# Shaping a minibinder against a TetR-family surface

A lone tryptophan sits on a loop beside the helices that form this binding site, with leucines, phenylalanines and arginines for neighbours. It belongs to a TetR-family transcriptional regulator from Actinomycetes, the target of a 92-residue minibinder. Every structure and binding effect here is predicted by computation, and none is measured in a laboratory.

Target sequence: MRSAAAAVSSSAAAASVTLFYGRFLQLMTWDPQVRICRLNIAEAERLPGSSTAYFDAVFATTYARLAGYLTEHFDTARADTLAQDLLGRTVLPRLIRTLLTADAVDLAAIREVVSAALPS

Starting binder sequence: SSRAKKALDLSQVIRELENGEPLSKESIRALRRPIRYLDLRVEGHPNPEDENAEELLAEAEAGDGFGELDPDDIEAAEAKEEAEEEAEEAAE

The two are predicted to dock like this:
């Protein structure tokens, strides 16, 4: 069972991660960003340098920043894996839906997903 | 018109991609700048004891983030990033 200090730290970390991914999803579903993402996907074979630069600027940067934050609050050996798992459980399915459909994104579930994925 | 969309201008990125041009340094910066906002909020926040934490979480859950951003904060971050890049170039 986790100590009271660890429980408080985990609660703060869950709130931080929820806000971070909620705001990142809002960014990625903003119309100009959606258009840019669609353009990079469509042009990936023709413009691989641009698609790589886009991936690095947006996804790799976000990923590295979250992994650094998780290292501060969780087991260092798992921070990279947690960052990948959280991105795959919060942002990517909703982003994929936005890229392929006109449906509105439901951001309300992100808190539940983050809470389930992080230690309590 | 959307003041927030004006402050976060990605039109050069779109033009470069449509024209088949490599993304310029300024376009890469423009793509990274909103991520720096996310980093700032994470690093500067969310402590449950922070009186703004519940508001920030509610904003994330409401789902209208970048349409509702304060353009003054975005413009200040852009100005700071440009000043840092100019200082770095001058030091070289």
């Amino acid at each position: 069972m986790r100590s009271a200090a660890a429980a408080v730290s985990s609660s703060a970390a869950a709130a931080s991660v929820t806000l971070f991914y909620g705001r990142f999803l809002q960014l990625m579903t903003w119309d100009p960003q959606v258009r840019i993402c669609r353009l990079n996907i469509a042009e990936a074979e023709r413009l691989p340098g641009s698609s790589t630069a886009y991936f690095d600027a947006v996804f790799a940067t976000t990923y590295a920043r979250l992994a650094g934050y998780l290292t501060e609050h969780f087991d260092t050996a798992r921070a990279d894996t947690l960052a990948q798992d959280l991105l795959g459980r919060t942002v990517l399915p909703r982003l994929i839906r936005t890229l392929l459909t006109a449906d509105a994104v439901d951001l309300a579930a992100i808190r539940e997903v983050v809470s389930a994925a992080l230690p309590s | 018109s959307s003041r927030a969309k004006k402050a976060l201008d990605l039109s050069q990125v779109i033009r470069e991609l449509e024209n088949g041009e490599p993304l310029s340094k300024e376009s890469i910066r423009a793509l990274r700048r909103p991520i720096r906002y996310l980093d700032l909020r994470v690093e500067g926040h969310p402590n449950p004891e922070d009186e703004n934490a519940e508001e920030l979480l509610a904003e994330a859950e409401a789902g209208d983030g970048f349409g509702e951003l304060d353009p003054d904060d975005i413009e200040a971050a852009e100005a700071k990033e440009e000043a840092e890049e100019e200082a770095e170039e001058a030091a070289e």

That tryptophan is W30. The binder lays its first helix against the target's I36 and L39, its second across F20, F24 and L27, and its third along L19 and Q26. Each candidate mutates the working design, the best one so far, and is compared with it.

## The third helix and the first connecting loop

What does E59Q do? In the binder's third helix, E59 forms a salt bridge with the target's R23 and a backbone hydrogen bond to Q26. Predicted binding is about the same, and the starting sequence remains the working design. Q59 holds no lasting contact with the target, which suggests that this salt bridge is dispensable.

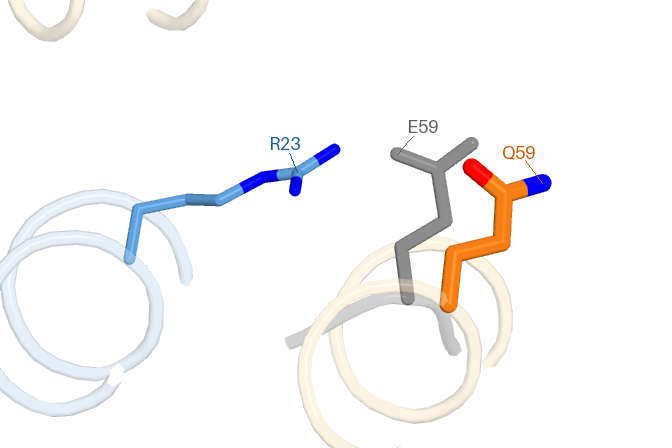
E59Q near the target's R23, with the old side chain in gray, the new one in orange and target residues in blue. Dashes in these pictures mark polar contacts in a single prediction; the description keeps to bonds found in a majority of the models.

What about L23G, which strips a side chain from the loop between the binder's first two helices? The leucine rests against the target's S50 and Y54. This candidate is predicted to bind far worse. The glycine cannot be placed reliably, so any explanation is tentative: lost packing may matter, and so may a more flexible loop.

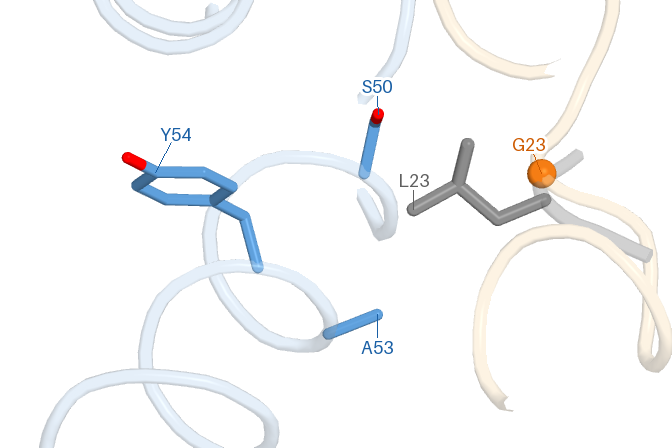
L23G beside the target's S50, A53 and Y54.

Suppose the same leucine, lying on the target's S50 and Y54, becomes polar through L23N? The candidate ranks about level with the working design, which keeps its leucine. N23 makes a backbone hydrogen bond to S50. Hydrophobic packing seems optional here, so glycine's trouble may come from its flexibility or from having no side chain at all.

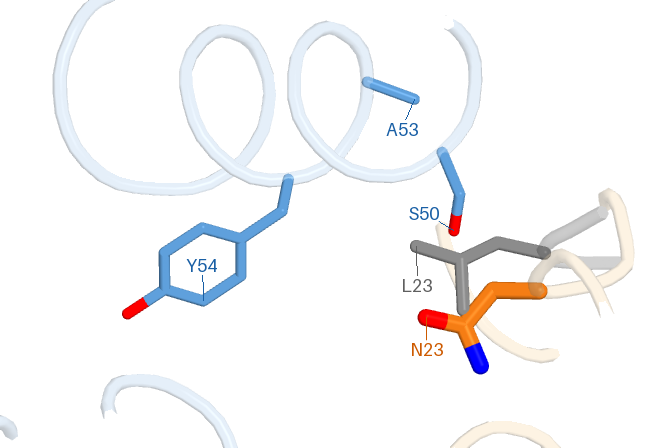
L23N beside the target's S50, A53 and Y54.

How does A60M fare in the third helix, where the small alanine offers a backbone hydrogen bond to the target's Q26? Predicted binding is stronger, and this becomes the working design. M60 reaches the target's T18, L19, G22 and R23. Glycine leaves room on a helix surface, and a flexible, nonpolar methionine plausibly fills the space above G22. The binder's E54 also gains a salt bridge to the target's R111.

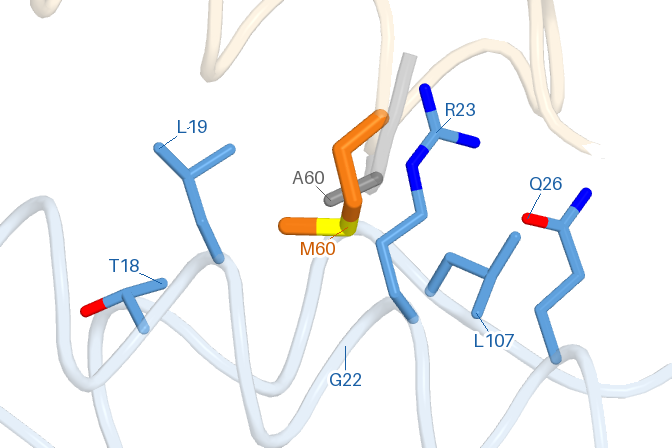
A60M among the target's T18, L19, G22, R23, Q26 and L107.

And E61N, one position along? The binder's E61 lies against the target's A108 and pairs with R111. This candidate is expected to be a weaker binder and is set aside. N61 only grazes L107 and A108, while the binder's L57 loses R111 and M60 loses T18. In this setting, the shorter, neutral side chain seems to give up a salt bridge with little in return.

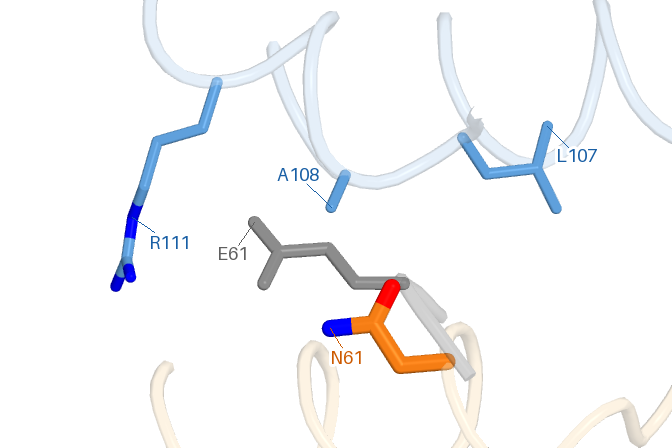
E61N near the target's L107, A108 and R111.

Does E21D matter, back in the connecting loop, where the glutamate just brushes the target's S50? Predicted binding is essentially unchanged, and E21 stays. Aspartate keeps the charge and the same faint contact, as might be expected at the rim of an interface.

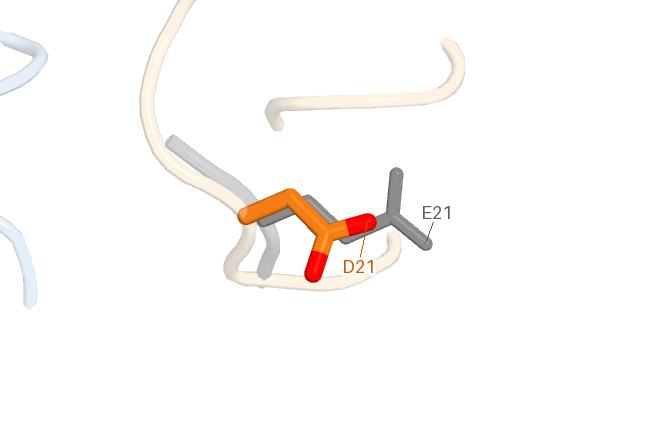
E21D, with no target residue close enough to be drawn.

## The central helices and the loop near W30

What happens with G63E, F66M and G67D together? The binder's G63 makes a backbone hydrogen bond to the target's Q26, F66 in the following loop covers Q26 and L27, and G67 has no regular partner. The candidate scores below the working design. E63 forms a salt bridge with the target's R23, but M66 retains only L27 and D67 finds no steady contact. Losing the aromatic ring could be costly, as could replacing glycines, and the effects cannot be separated.

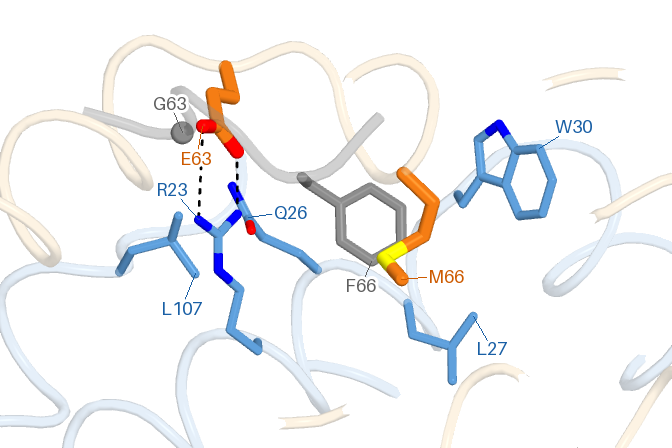
F66M and G63E near the target's R23, Q26, L27, W30 and L107.

Can leucine stand in for proline through P34L? This second-helix proline sits against the target's L27. The candidate is predicted to bind worse. L34 still meets L27, but the binder's L10 and L31 lose the target's Q33 and I36, respectively. Proline's compact ring may help set the local shape that places these other residues.

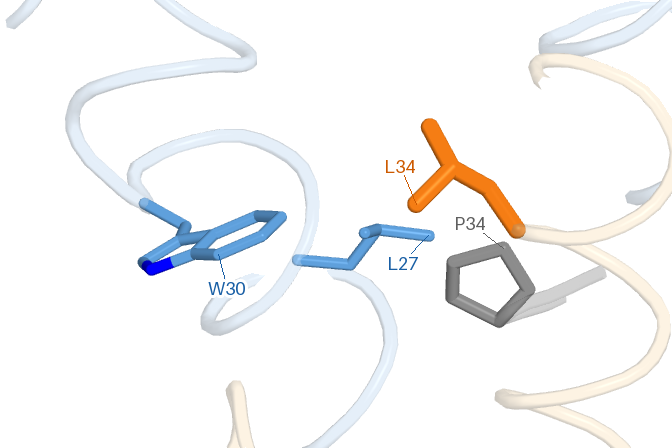
P34L beside the target's L27 and W30.

Where do L57F, F66N and E84F lead? The binder's L57 contacts the target's A15, T18, L19 and R111, F66 covers Q26 and L27, and E84 in the fourth helix pairs with R65. Predicted binding is weaker. F57 keeps the leucine's partners, N66 exchanges its packing for a backbone hydrogen bond to W30, and F84 has no stable contact. The lost packing and the lost salt bridge are both plausible causes.

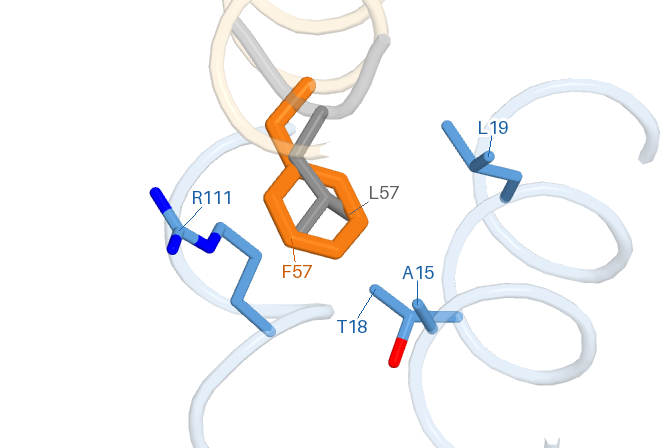
L57F against the target's A15, T18, L19 and R111.

What if D39E is combined with E61N and G63E? In the second helix, D39 lies against the target's R65 and forms a salt bridge with it. The binder's E61 contacts the target's A108 and R111, and G63 hydrogen-bonds through the backbone to Q26. This candidate ranks higher, and all three mutations enter the working design.

E39 preserves the salt bridge, N61 now rests on the target's Q26, and E63 has no persistent contact. The binder's R32 also gains a hydrogen bond to the target's T61. No single mutation can take the credit. Since E61N alone ranks lower, its effect either depends on its companions or is outweighed by them.

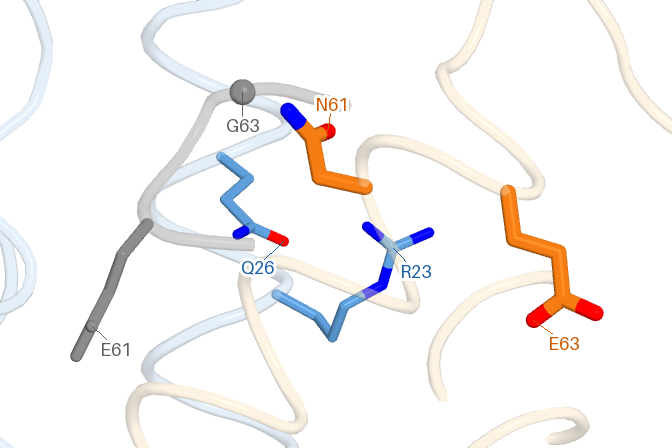
E61N and G63E near the target's R23 and Q26, with the old binder laid onto the new pose.

How do P22E, L38I and F66M compare? The binder's loop residue P22 skims the target's S50, L38 nestles among F20, R23, F24 and L27, and F66 spans R23, Q26, L27 and W30. The candidate is expected to be a weaker binder. E22 gains hydrogen bonds to S50, but I38 loses F24 and M66 loses R23. Poorer packing may outweigh the polar gains, though removing the proline could also contribute.

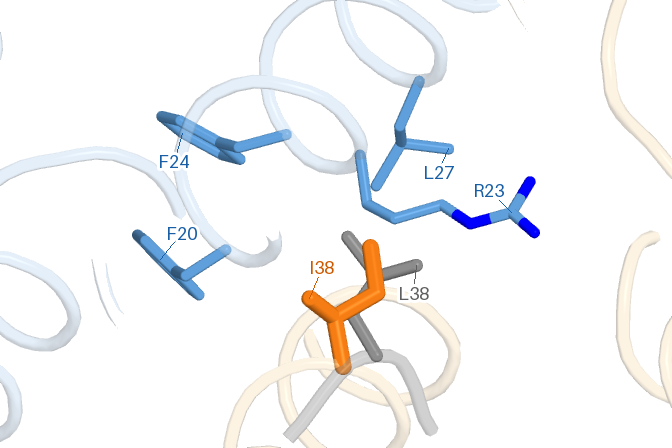
L38I among the target's F20, R23, F24 and L27.

What follows from E18Q, R32D and N61Y? The binder's first-helix E18 pairs with the target's R35 and lies on L39. Its R32 touches the target's A57 and hydrogen-bonds to T61, despite the like charge of R65 nearby, while N61 rests on Q26. Predicted binding is far weaker. The binder shifts on the target, Q18 and D32 hold no steady contacts, and Y61 meets the target's L107. Losing polar anchors on separate helices may unseat it, or the bulky tyrosine may push it aside.

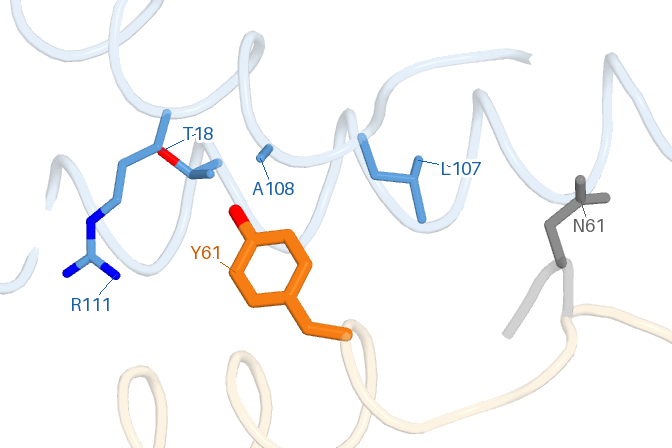
N61Y near the target's T18, L107, A108 and R111, with the old binder laid onto the new pose.

Does R41Q make a difference? This second-helix arginine has no settled contact in the working design, though in the starting structure it lies near the target's R23. The candidate is predicted to bind better, and Q41 is carried forward. The glutamine hydrogen-bonds to R23. A neutral amide can accept a hydrogen bond from arginine where another arginine would be repelled, which probably explains the gain.

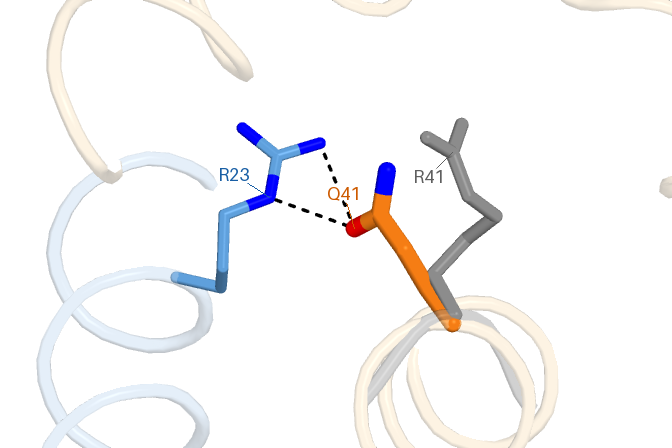
R41Q beside the target's R23.

## Hydrophobic patches and their borders

What is the effect of E18V, I35T and L57F? The binder's E18 contacts the target's R35 and L39, and its I35 lies on F24 and V58. Its L57 covers L19, G22 and R23, with a backbone hydrogen bond to Q26. The candidate scores far below the working design. The pose moves: V18 keeps L39 without the salt bridge, T35 meets the target's T62 instead, and F57 loses steady contact. With three helices disturbed at once, the cost cannot be assigned to one mutation.

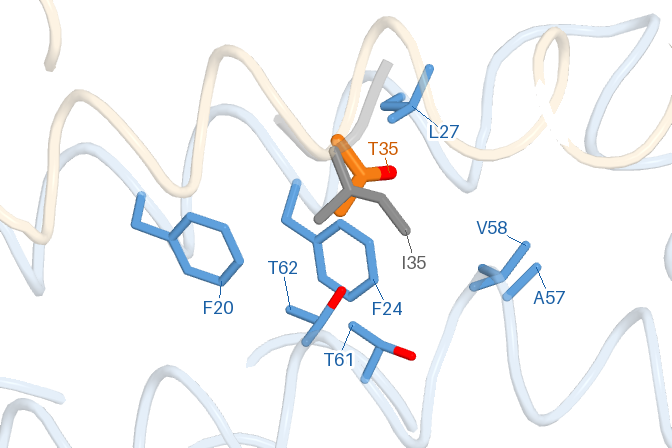
I35T among the target's F20, F24, L27, A57, V58, T61 and T62.

Is P22S felt, given that the binder's proline makes only glancing contact with the target's S50? Predicted binding is weaker. Serine touches S50 just as lightly, so the contacts do not explain the result. Proline may help by restraining the loop.

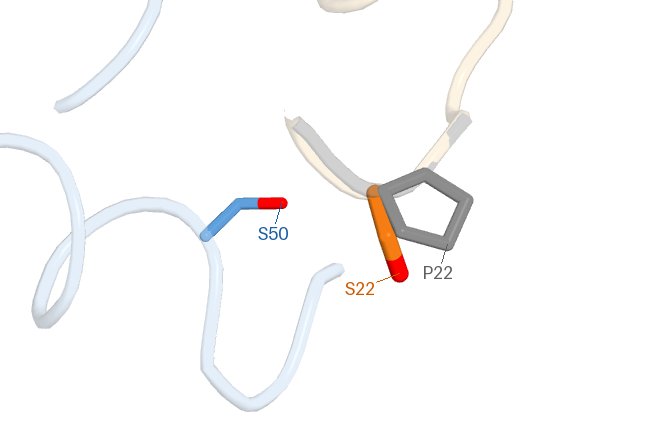
P22S near the target's S50.

How about I14Q in the first helix, where isoleucine presses against the target's R35 and I36? This candidate is predicted to bind far worse. Q14 makes only faint contact with R35, I36 and L39, the binder's E18 loses its salt bridge, and its L31 leaves the target's I36. A polar amide probably suits this greasy patch poorly, loosening the contacts around it.

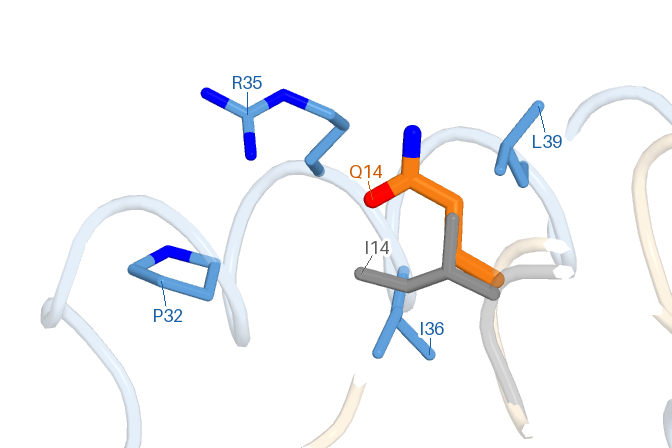
I14Q near the target's P32, R35, I36 and L39.

What does a larger ring do in F66W? The binder's phenylalanine lies across the target's R23, Q26, L27 and W30. The candidate is expected to be a far weaker binder. W66 retains only L27, so the bigger side chain actually reaches less of the target. The spot appears to select for shape, and being aromatic is not enough.

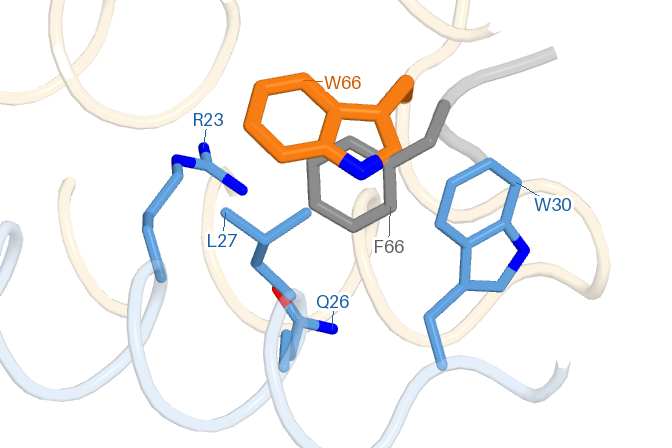
F66W near the target's R23, Q26, L27 and W30.

Does E21T register, replacing the loop glutamate that lightly touches the target's S50? It ranks about the same, and the working design keeps E21. Threonine is just as loosely engaged. Together with the aspartate result, this suggests that neither length nor charge matters much here.

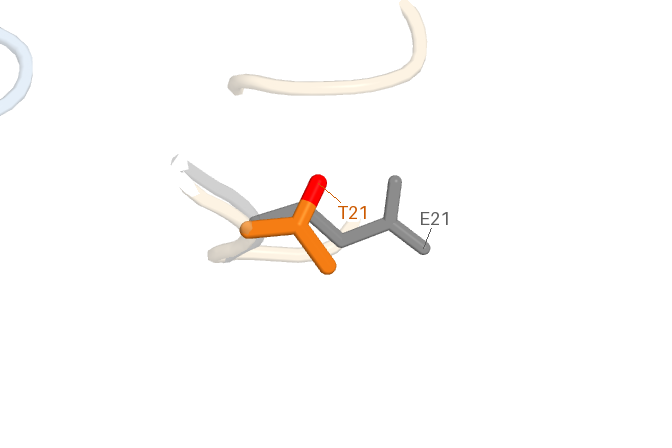
E21T, with no target residue near enough to be shown.

What comes of R36V, which removes a second-helix arginine lying close to the target's positively charged R65? The candidate ranks lower. V36 scarcely reaches R65, the binder's E81 loses its salt bridge to that residue, and the binder's K80 brings another positive charge near it. R36 may help organize the surrounding charges, and valine is also less suited to a helix.

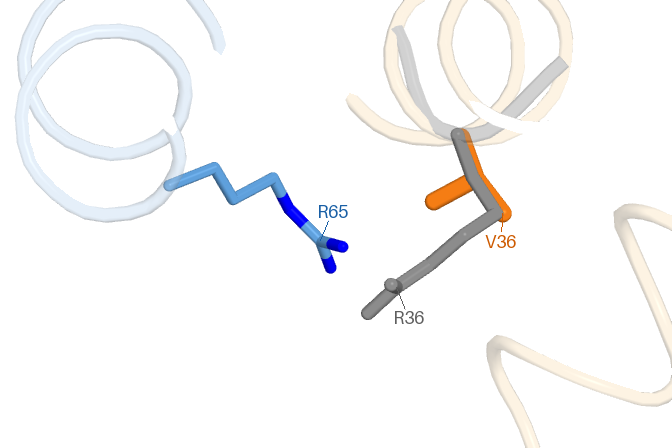
R36V beside the target's R65.

## What this target wants

The best design carries D39E, R41Q, A60M, E61N and G63E. It is predicted to bind far better than the start, and its interface is modelled with confidence.

Final binder sequence: SSRAKKALDLSQVIRELENGEPLSKESIRALRRPIRYLELQVEGHPNPEDENAEELLAEMNAEDGFGELDPDDIEAAEAKEEAEEEAEEAAE

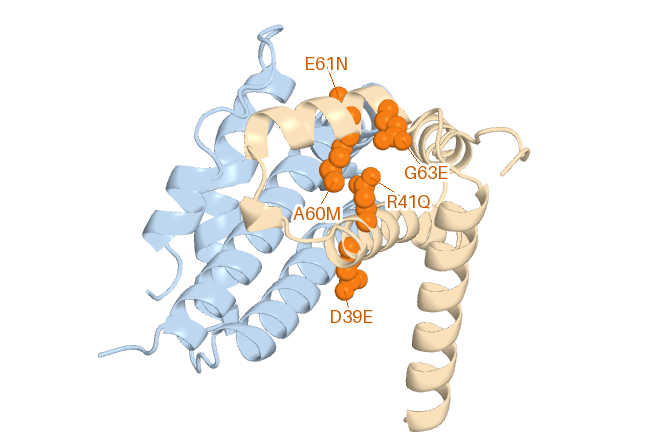
The whole final complex, with the target in pale blue, the binder in pale orange and side chains that differ from the start as orange spheres.

The predictions favor well-fitted hydrophobic side chains at the heart of the interface. The clearest cases are the binder's I14 against the target's R35 and I36, and its F66 across Q26, L27 and W30. Methionine is preferred to alanine at binder position 60, where it ends up against the target's R23. The binder's L10, L17, L31, I35, L38 and L57 complete the packing, though none is tested alone.

Around that core, the modelled interface gives the target's arginines acidic or neutral polar partners. The target's R23 takes the binder's Q41 and D64, R35 takes E18, and R65 takes E39, E81 and E84. These pairings need not be equally valuable, since the salt bridge from E59 can go with little predicted effect.

The predictions also favor keeping the binder's P22, P34 and R36, while position 21 tolerates aspartate or threonine and position 23 tolerates asparagine. They argue against glycine at 23, glutamine at 14, tryptophan at 66 and a return to arginine at 41.